# Reading the interface of a minibinder against a DUF4154 protein

The target is a DUF4154 domain-containing protein from Oceanicoccus sagamiensis, possibly one domain of a longer chain. Its binding site is mostly helical, bordered by strands and loops, and mixes nonpolar side chains with polar and charged ones.

Target sequence: MALLLALVTITASTSSLAEQHTNIAELRAAYYFNALKFTRWPVEQLDSQSPLNIVLVGSDSVSDILAQKLPDYLIHGHKLSVSSLTAEQANGQSNKDLLDKAHAIYFAENTEDKYPYILGNLKRPVLTGSSIESFANHGGMVEIAYRKQSQKLVFHINTDNLKQSNISISSKLMKISNIVTDHQ

Starting binder, 65 residues: DDRFFTEEEKAAFLSPPNGKIQLEFLLLIRTVFPEEVVEIYKKAGPEERKRLERIFLDYIFKHPQ

Predicted starting complex, target first:
Amino acid sequence: MALLLALVTITASTSSLAEQHTNIAELRAAYYFNALKFTRWPVEQLDSQSPLNIVLVGSDSVSDILAQKLPDYLIHGHKLSVSSLTAEQANGQSNKDLLDKAHAIYFAENTEDKYPYILGNLKRPVLTGSSIESFANHGGMVEIAYRKQSQKLVFHINTDNLKQSNISISSKLMKISNIVTDHQ
Amino acid sequence: DDRFFTEEEKAAFLSPPNGKIQLEFLLLIRTVFPEEVVEIYKKAGPEERKRLERIFLDYIFKHPQ
């Protein structure tokens, strides 16, 4: 409530810059950050002393926001370890340990032709997300894409892929998301 | 599409320019904020919504839990 009173006084200051506009990338980044907050990993993957390891593969406006914002925050009391790789680096041998320890991977839009191979080579369960259209239908878990046919930004979550990985997402997020299954 | 919003919400948000993003932003903030806060966003005009969105986004990214 005190935050809302501060909002009213701030909105009276009309010298706002063009950066007051919320764009689709900021909405997608906020949704993805919420997905991280609402996700639970098995205890054998994430102990109380370890950082939460997040890998950003490729580059888009969402990954740029995530790289800027995430390193300063805690999720479930864990410090975040944020790494950025190109798709080529993610396929490379030298970064295999980083991907094997990842708890979450975000695939940027410029990885559309490469992410399926990277997904297929993951050895351990990891929360996967992307802004790429139909990601949740093609091996992904969390899709934050603008789907052209529906003409709206609607969140998609593949529940079969989550179950196979023993990763769970809170019903709060599921209630605002379209559910995708591999058998439909 | 129709599962997530009432007809009143669609009417209030989709008339102004850029209301489609604001309608989907409404969906996001329902996961984070109590209904009293969400109602303030719904009642705001389109320009006030832009300012509220900035503050809500800052809160979402700064809130550790």

Every structure and outcome here is a computed prediction, untested by experiment. Each variant changes the binder and is compared with the incumbent, the best design so far.

## E24Q/E53M

Binder E24 lies against target L153, and binder E53 hydrogen-bonds to target T22. What follows from neutralizing both?

Predicted affinity rises, and the variant becomes the incumbent. Q24 and M53 keep the same neighbors, though the bond to T22 goes. An uncharged amide may suit the leucine better than a carboxylate does, but the two changes are not tested separately.

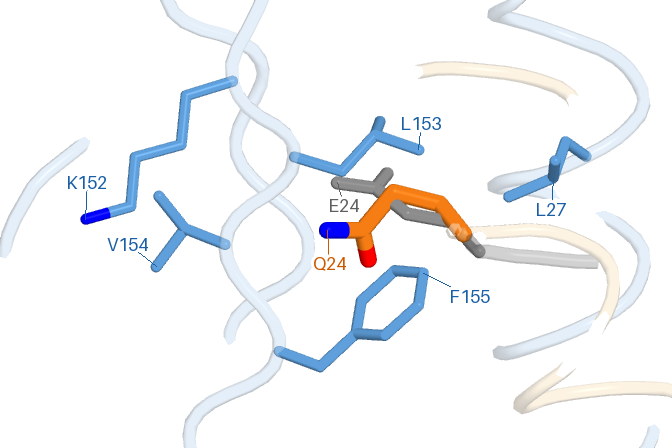
E24Q near target L27, K152 and L153, with the old side chain gray, the new one orange and target residues blue. These views use one predicted model apiece and draw its polar contacts as dashes; the description keeps to bonds found in a majority of the models.

## F61N/K62M

Binder F61 rests on target A29, A30, K69 and Y73, and the backbones of both F61 and K62 hydrogen-bond to Y73. How do asparagine and methionine compare?

Predicted affinity falls sharply, and no reliable binding arrangement emerges. A small polar amide probably cannot cover the surface that the ring did, although K62M may contribute.

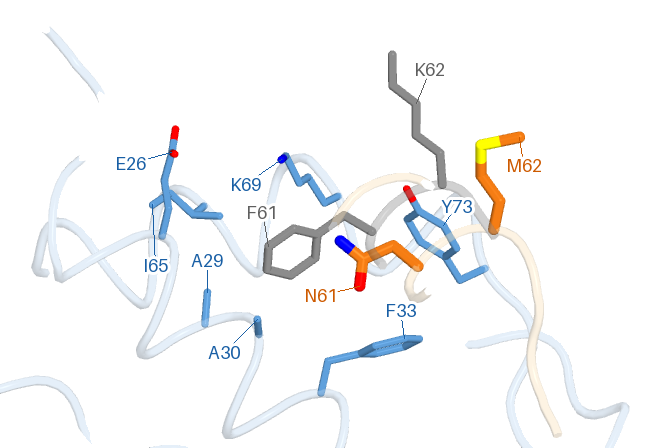
F61N/K62M beside target A29, A30, F33, K69 and Y73.

## D1S/R54H

Binder D1 forms a salt bridge with target K152, and binder R54 forms one with target E26. What do serine and histidine do here?

The pair is computed to be unfavorable. S1 only grazes target N178, and H54 only brushes N23 and E26. The lost charge pairing is the likely cost, since histidine is shorter than arginine and mostly neutral.

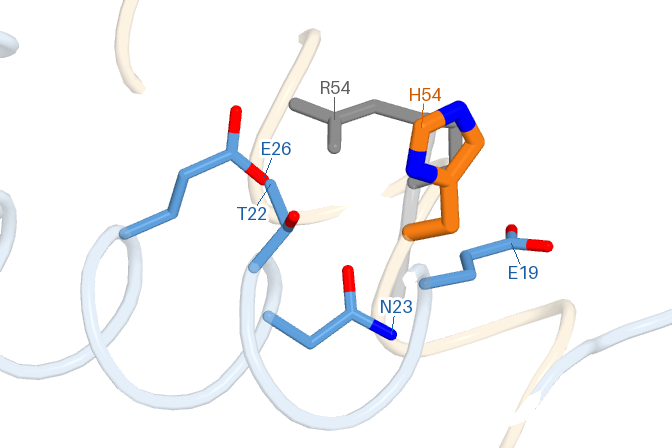
R54H near target E19, T22, N23 and E26.

## L28M/T31P

In the binder's second helix, L28 touches target A30, while T31 hydrogen-bonds to target N34 and nestles against F38 and I176. Where do methionine and proline leave the complex?

They are predicted to destabilize it severely, leaving the binder's placement uncertain. Proline lacks threonine's hydroxyl and can distort a helix, making it a plausible cause, though L28M is not cleared.

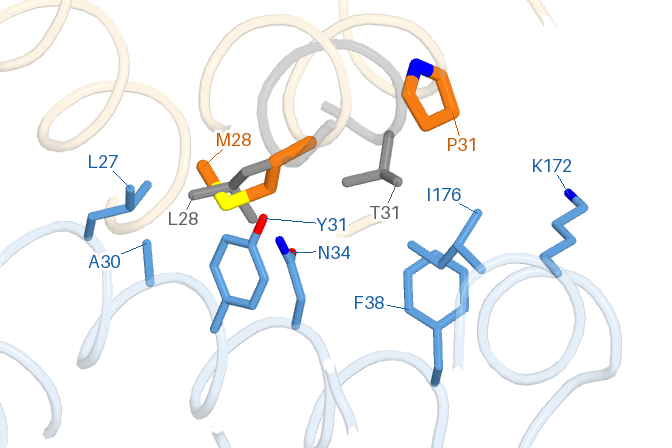
L28M/T31P among target A30, N34, F38 and I176.

## D1Y/L57I

Binder D1 pairs with target K152, and binder L57 leans on target T22 and E26. What comes of a terminal ring and a rebranched side chain?

The changes are expected to reduce affinity. Y1 hardly meets K152, I57 keeps only E26, and binder K62 loses its backbone bond to target Y73. Either the missing charge or isoleucine's poorer fit in a helix could be responsible.

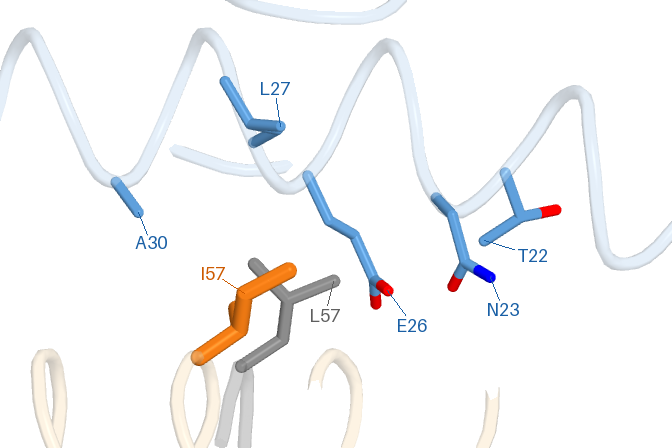
L57I next to target T22, E26 and L27.

## K50Y/M53E

Binder K50 only skims target H21 and T22, and binder M53 sits on T22. How does a tyrosine fare alongside the original glutamate?

This combination is predicted to stabilize the complex and is carried forward. Y50 spreads along the target loop from E19 to T22 and hydrogen-bonds to the Q20 backbone, while E53 recovers its bond to T22. A broad ring with a hydroxyl seems well matched to this polar loop, though the gain may be shared.

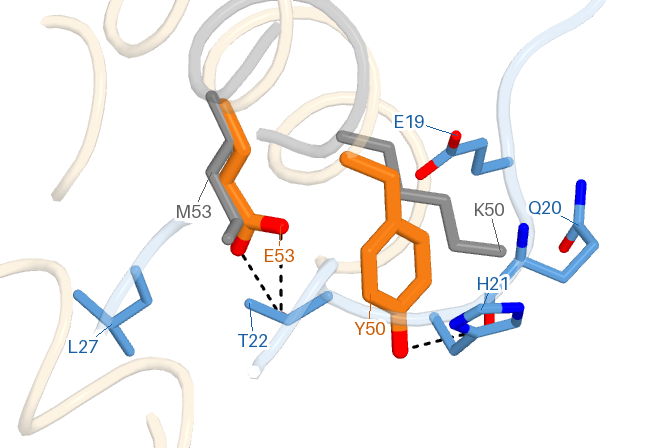
K50Y/M53E along target E19, Q20, H21 and T22.

## E36Q/L52A

Binder E36 scarcely reaches target M1, while binder L52 contacts V8 and A12 on the target's first helix. What is the effect of removing a charge and shortening the leucine?

Predicted affinity falls. Q36 just brushes target L4, and A52 makes only glancing contact with L7 and I10. Binder F33 shifts from target L4 to L3, and binder T31 loses its bond to target N34. Losing nonpolar bulk may let the target helix settle differently.

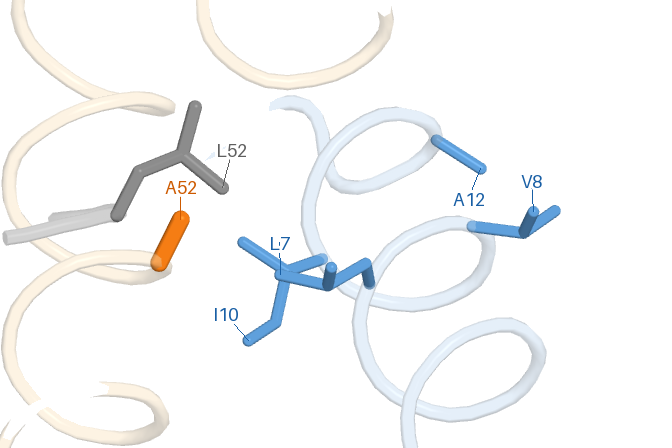
L52A near target L7, V8, I10 and A12.

## R3K/P16N/K20R/R51K

Binder R3 hydrogen-bonds to target N178, and binder P16 has no lasting partner. Binder K20 grazes target S150 and Q151, and binder R51 lies on target S15 and A18. What do these four changes add up to?

Together they are expected to enhance affinity, giving a new incumbent. R20 settles on target K152, K3 and K51 touch the target only lightly, and N16 stays free. Binder Q24 gains a backbone bond to target Y31 and binder L28 reaches target N34, while the binder's tail releases target K37. The second helix may be better seated, but no single change can take the credit.

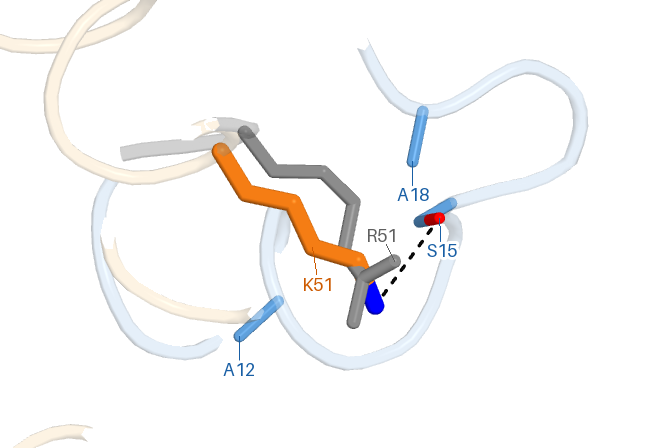
R51K beside target A12, S15 and A18.

## R54Y/P64Y

Binder R54 now forms salt bridges with target E19 and E26, and binder P64 rests on target Y73. How does tyrosine serve in both places?

The variant is computed to be strongly unfavorable. Y54 barely reaches E19, Y64 lies on target K37 instead, and binder Y50 loses target T22. As with histidine earlier, removing the positive charge facing the glutamates probably matters.

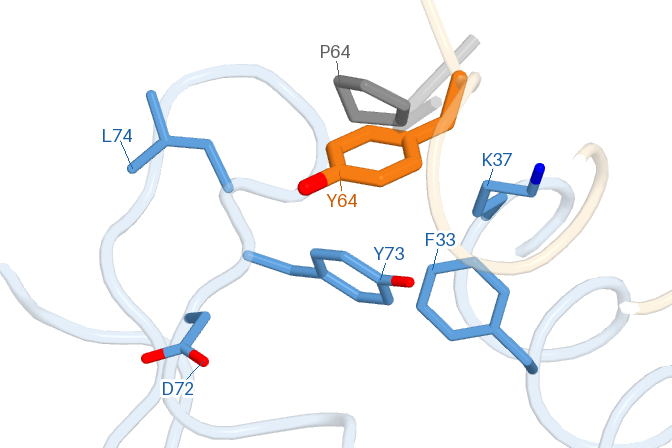
P64Y near target K37, Y73 and L74.

## Q24I/E36W/I55L/F61R

Binder Q24 meets target Y31 and L153, binder E36 grazes target M1, and binder I55 contacts target V8 and T11. Binder F61 covers target A29, A30, F33 and K69. What happens when all four are replaced?

Predicted affinity drops steeply, with no dependable docked structure. Arginine would bring a charge onto a largely nonpolar patch beside K69, but the other changes cloud the interpretation.

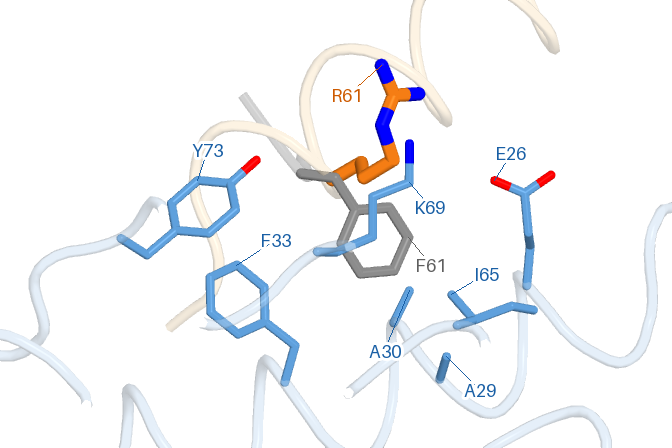
F61R, overlaid on the incumbent's pose, with target A29, A30, F33 and K69.

## I21H/Q24M/K51T/F61L

Binder I21 sits against target T22, I24 and L27, and binder K51 skims target A12 and S15. Binder Q24 and F61 still meet target L153 and the patch around A30, respectively. How does this set compare?

It is expected to reduce affinity greatly, and the binder finds no convincing position. Histidine may be too polar for its neighbors, and leucine may be too small to replace the ring. Neither idea is tested alone.

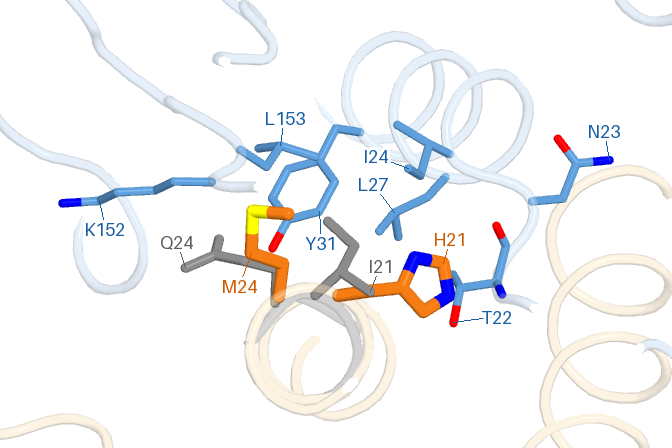
I21H/Q24M, overlaid on the incumbent's pose, near target I24, L27, Y31 and L153.

## L52V/L57E

Binder L52 touches target V8, and binder L57 lies against target E26. What do valine and glutamate make of these contacts?

The pair is predicted to destabilize the complex greatly, and its geometry becomes uncertain. E57 would place like charges together, while valine, like alanine before it, offers less reach than leucine. Both could contribute.

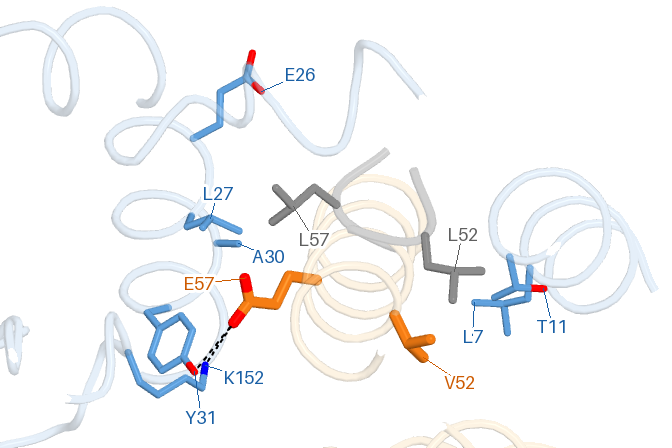
L52V/L57E near target L7, T11, E26 and L27.

## D1E/H63N

Near the binder's ends, D1 now only grazes target K152 and N178, and H63 brushes target K37 and Y73. Which way do glutamate and asparagine move the prediction?

Predicted affinity is essentially unchanged, so the incumbent stays. E1 has no persistent partner, and N63 just touches Y73. Contacts this faint probably contribute little.

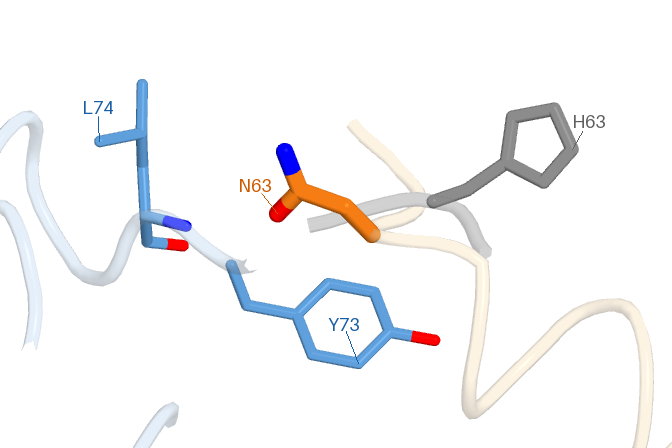
H63N beside target Y73 and L74.

## K51Q/F61K

Binder K51 lightly meets target A12 and S15, while binder F61 lies across target A29, A30, F33 and K69. What do glutamine and lysine bring?

The result is computed to be highly unfavorable, with no trustworthy arrangement of the chains. Because K51 contributes so little contact, the likelier cause is trading the aromatic ring for a flexible, charged chain.

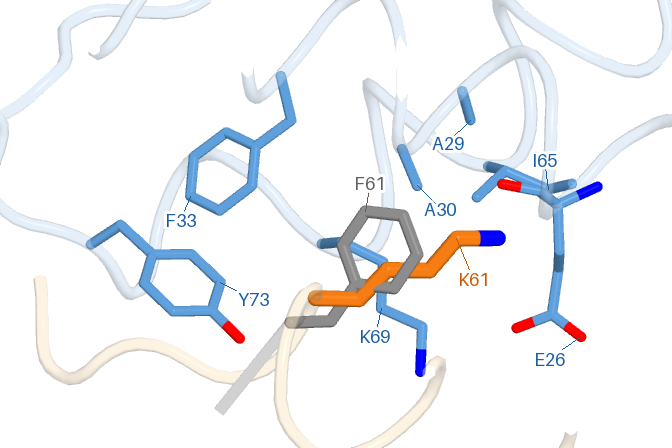
F61K, overlaid on the incumbent's pose, among target A29, A30, F33 and K69.

## K51R/I60R

Binder K51 skims target A12 and S15, and binder I60 makes only slight contact with target A30, F33 and Y73. What if both become arginine?

Predicted affinity falls a long way, and the binder cannot be placed reliably. Earlier incumbents carried R51, so suspicion falls on I60R. The old contacts do not explain so large an effect, though a bulky charge might disturb neighboring F61.

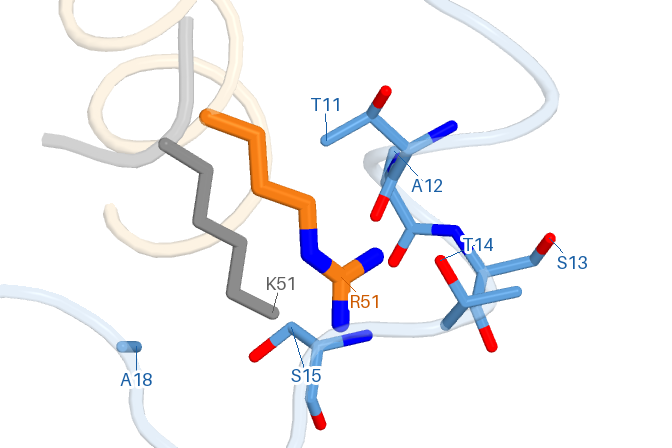
K51R, overlaid on the incumbent's pose, near target A12, S15 and A18.

## L28M/Y50K

Binder L28 fits among target L27, A30, Y31 and N34, and binder Y50 covers the target loop from E19 to T22. How do methionine and the original lysine perform?

They are expected to reduce affinity substantially. M28 retains only L27 and A30, K50 has no steady partner, and binder R54 loses its salt bridge to target E19. Thinner packing at both positions is the likely reason.

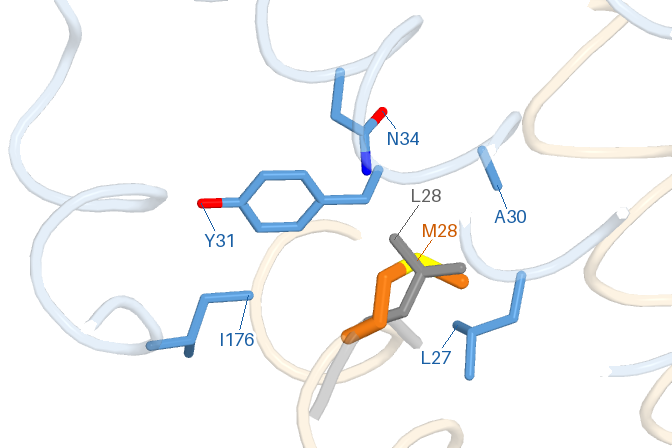
L28M among target L27, A30, Y31 and N34.

## What this target wants from a binder

The best design carries R3K/P16N/K20R/E24Q/K50Y/R51K, and its predicted affinity is far above that of the start, with a confidently modelled interface.

Final sequence: DDKFFTEEEKAAFLSNPNGRIQLQFLLLIRTVFPEEVVEIYKKAGPEERYKLERIFLDYIFKHPQ

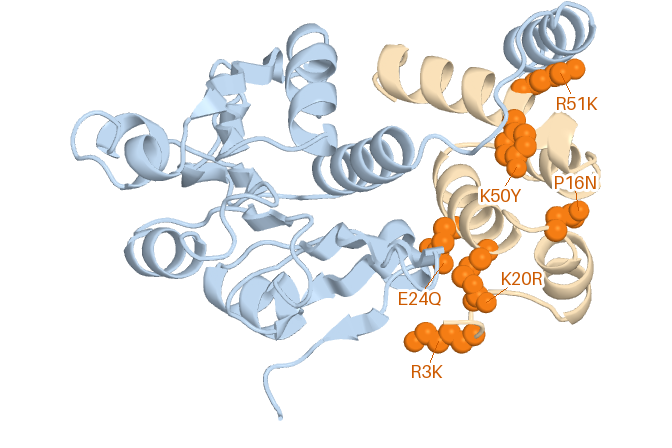
The final complex, with the target pale blue, the binder pale orange and side chains that differ from the start as orange spheres.

Since changes always came in groups, the preferences for individual positions are inferences. The predictions favor nonpolar binder residues along the target helix bearing L27, A30 and Y31: isoleucine at 21, leucine at 28 and phenylalanine at 61. They also favor leucine at binder 52 against target V8, and at binder 57 against target E26.

Around that core, the favored binder residues are a neutral Q24 by target L153, T31 bonding to target N34, Y50 and E53 on the target loop ending at T22, and a positive R54 facing target E19 and E26.

The predictions argue against replacing binder F61, shrinking L52, removing the charge at 54, putting proline at 31, or introducing glutamate at 57 or arginine at 60. Conservative changes at binder positions 1 and 63 appear to matter little.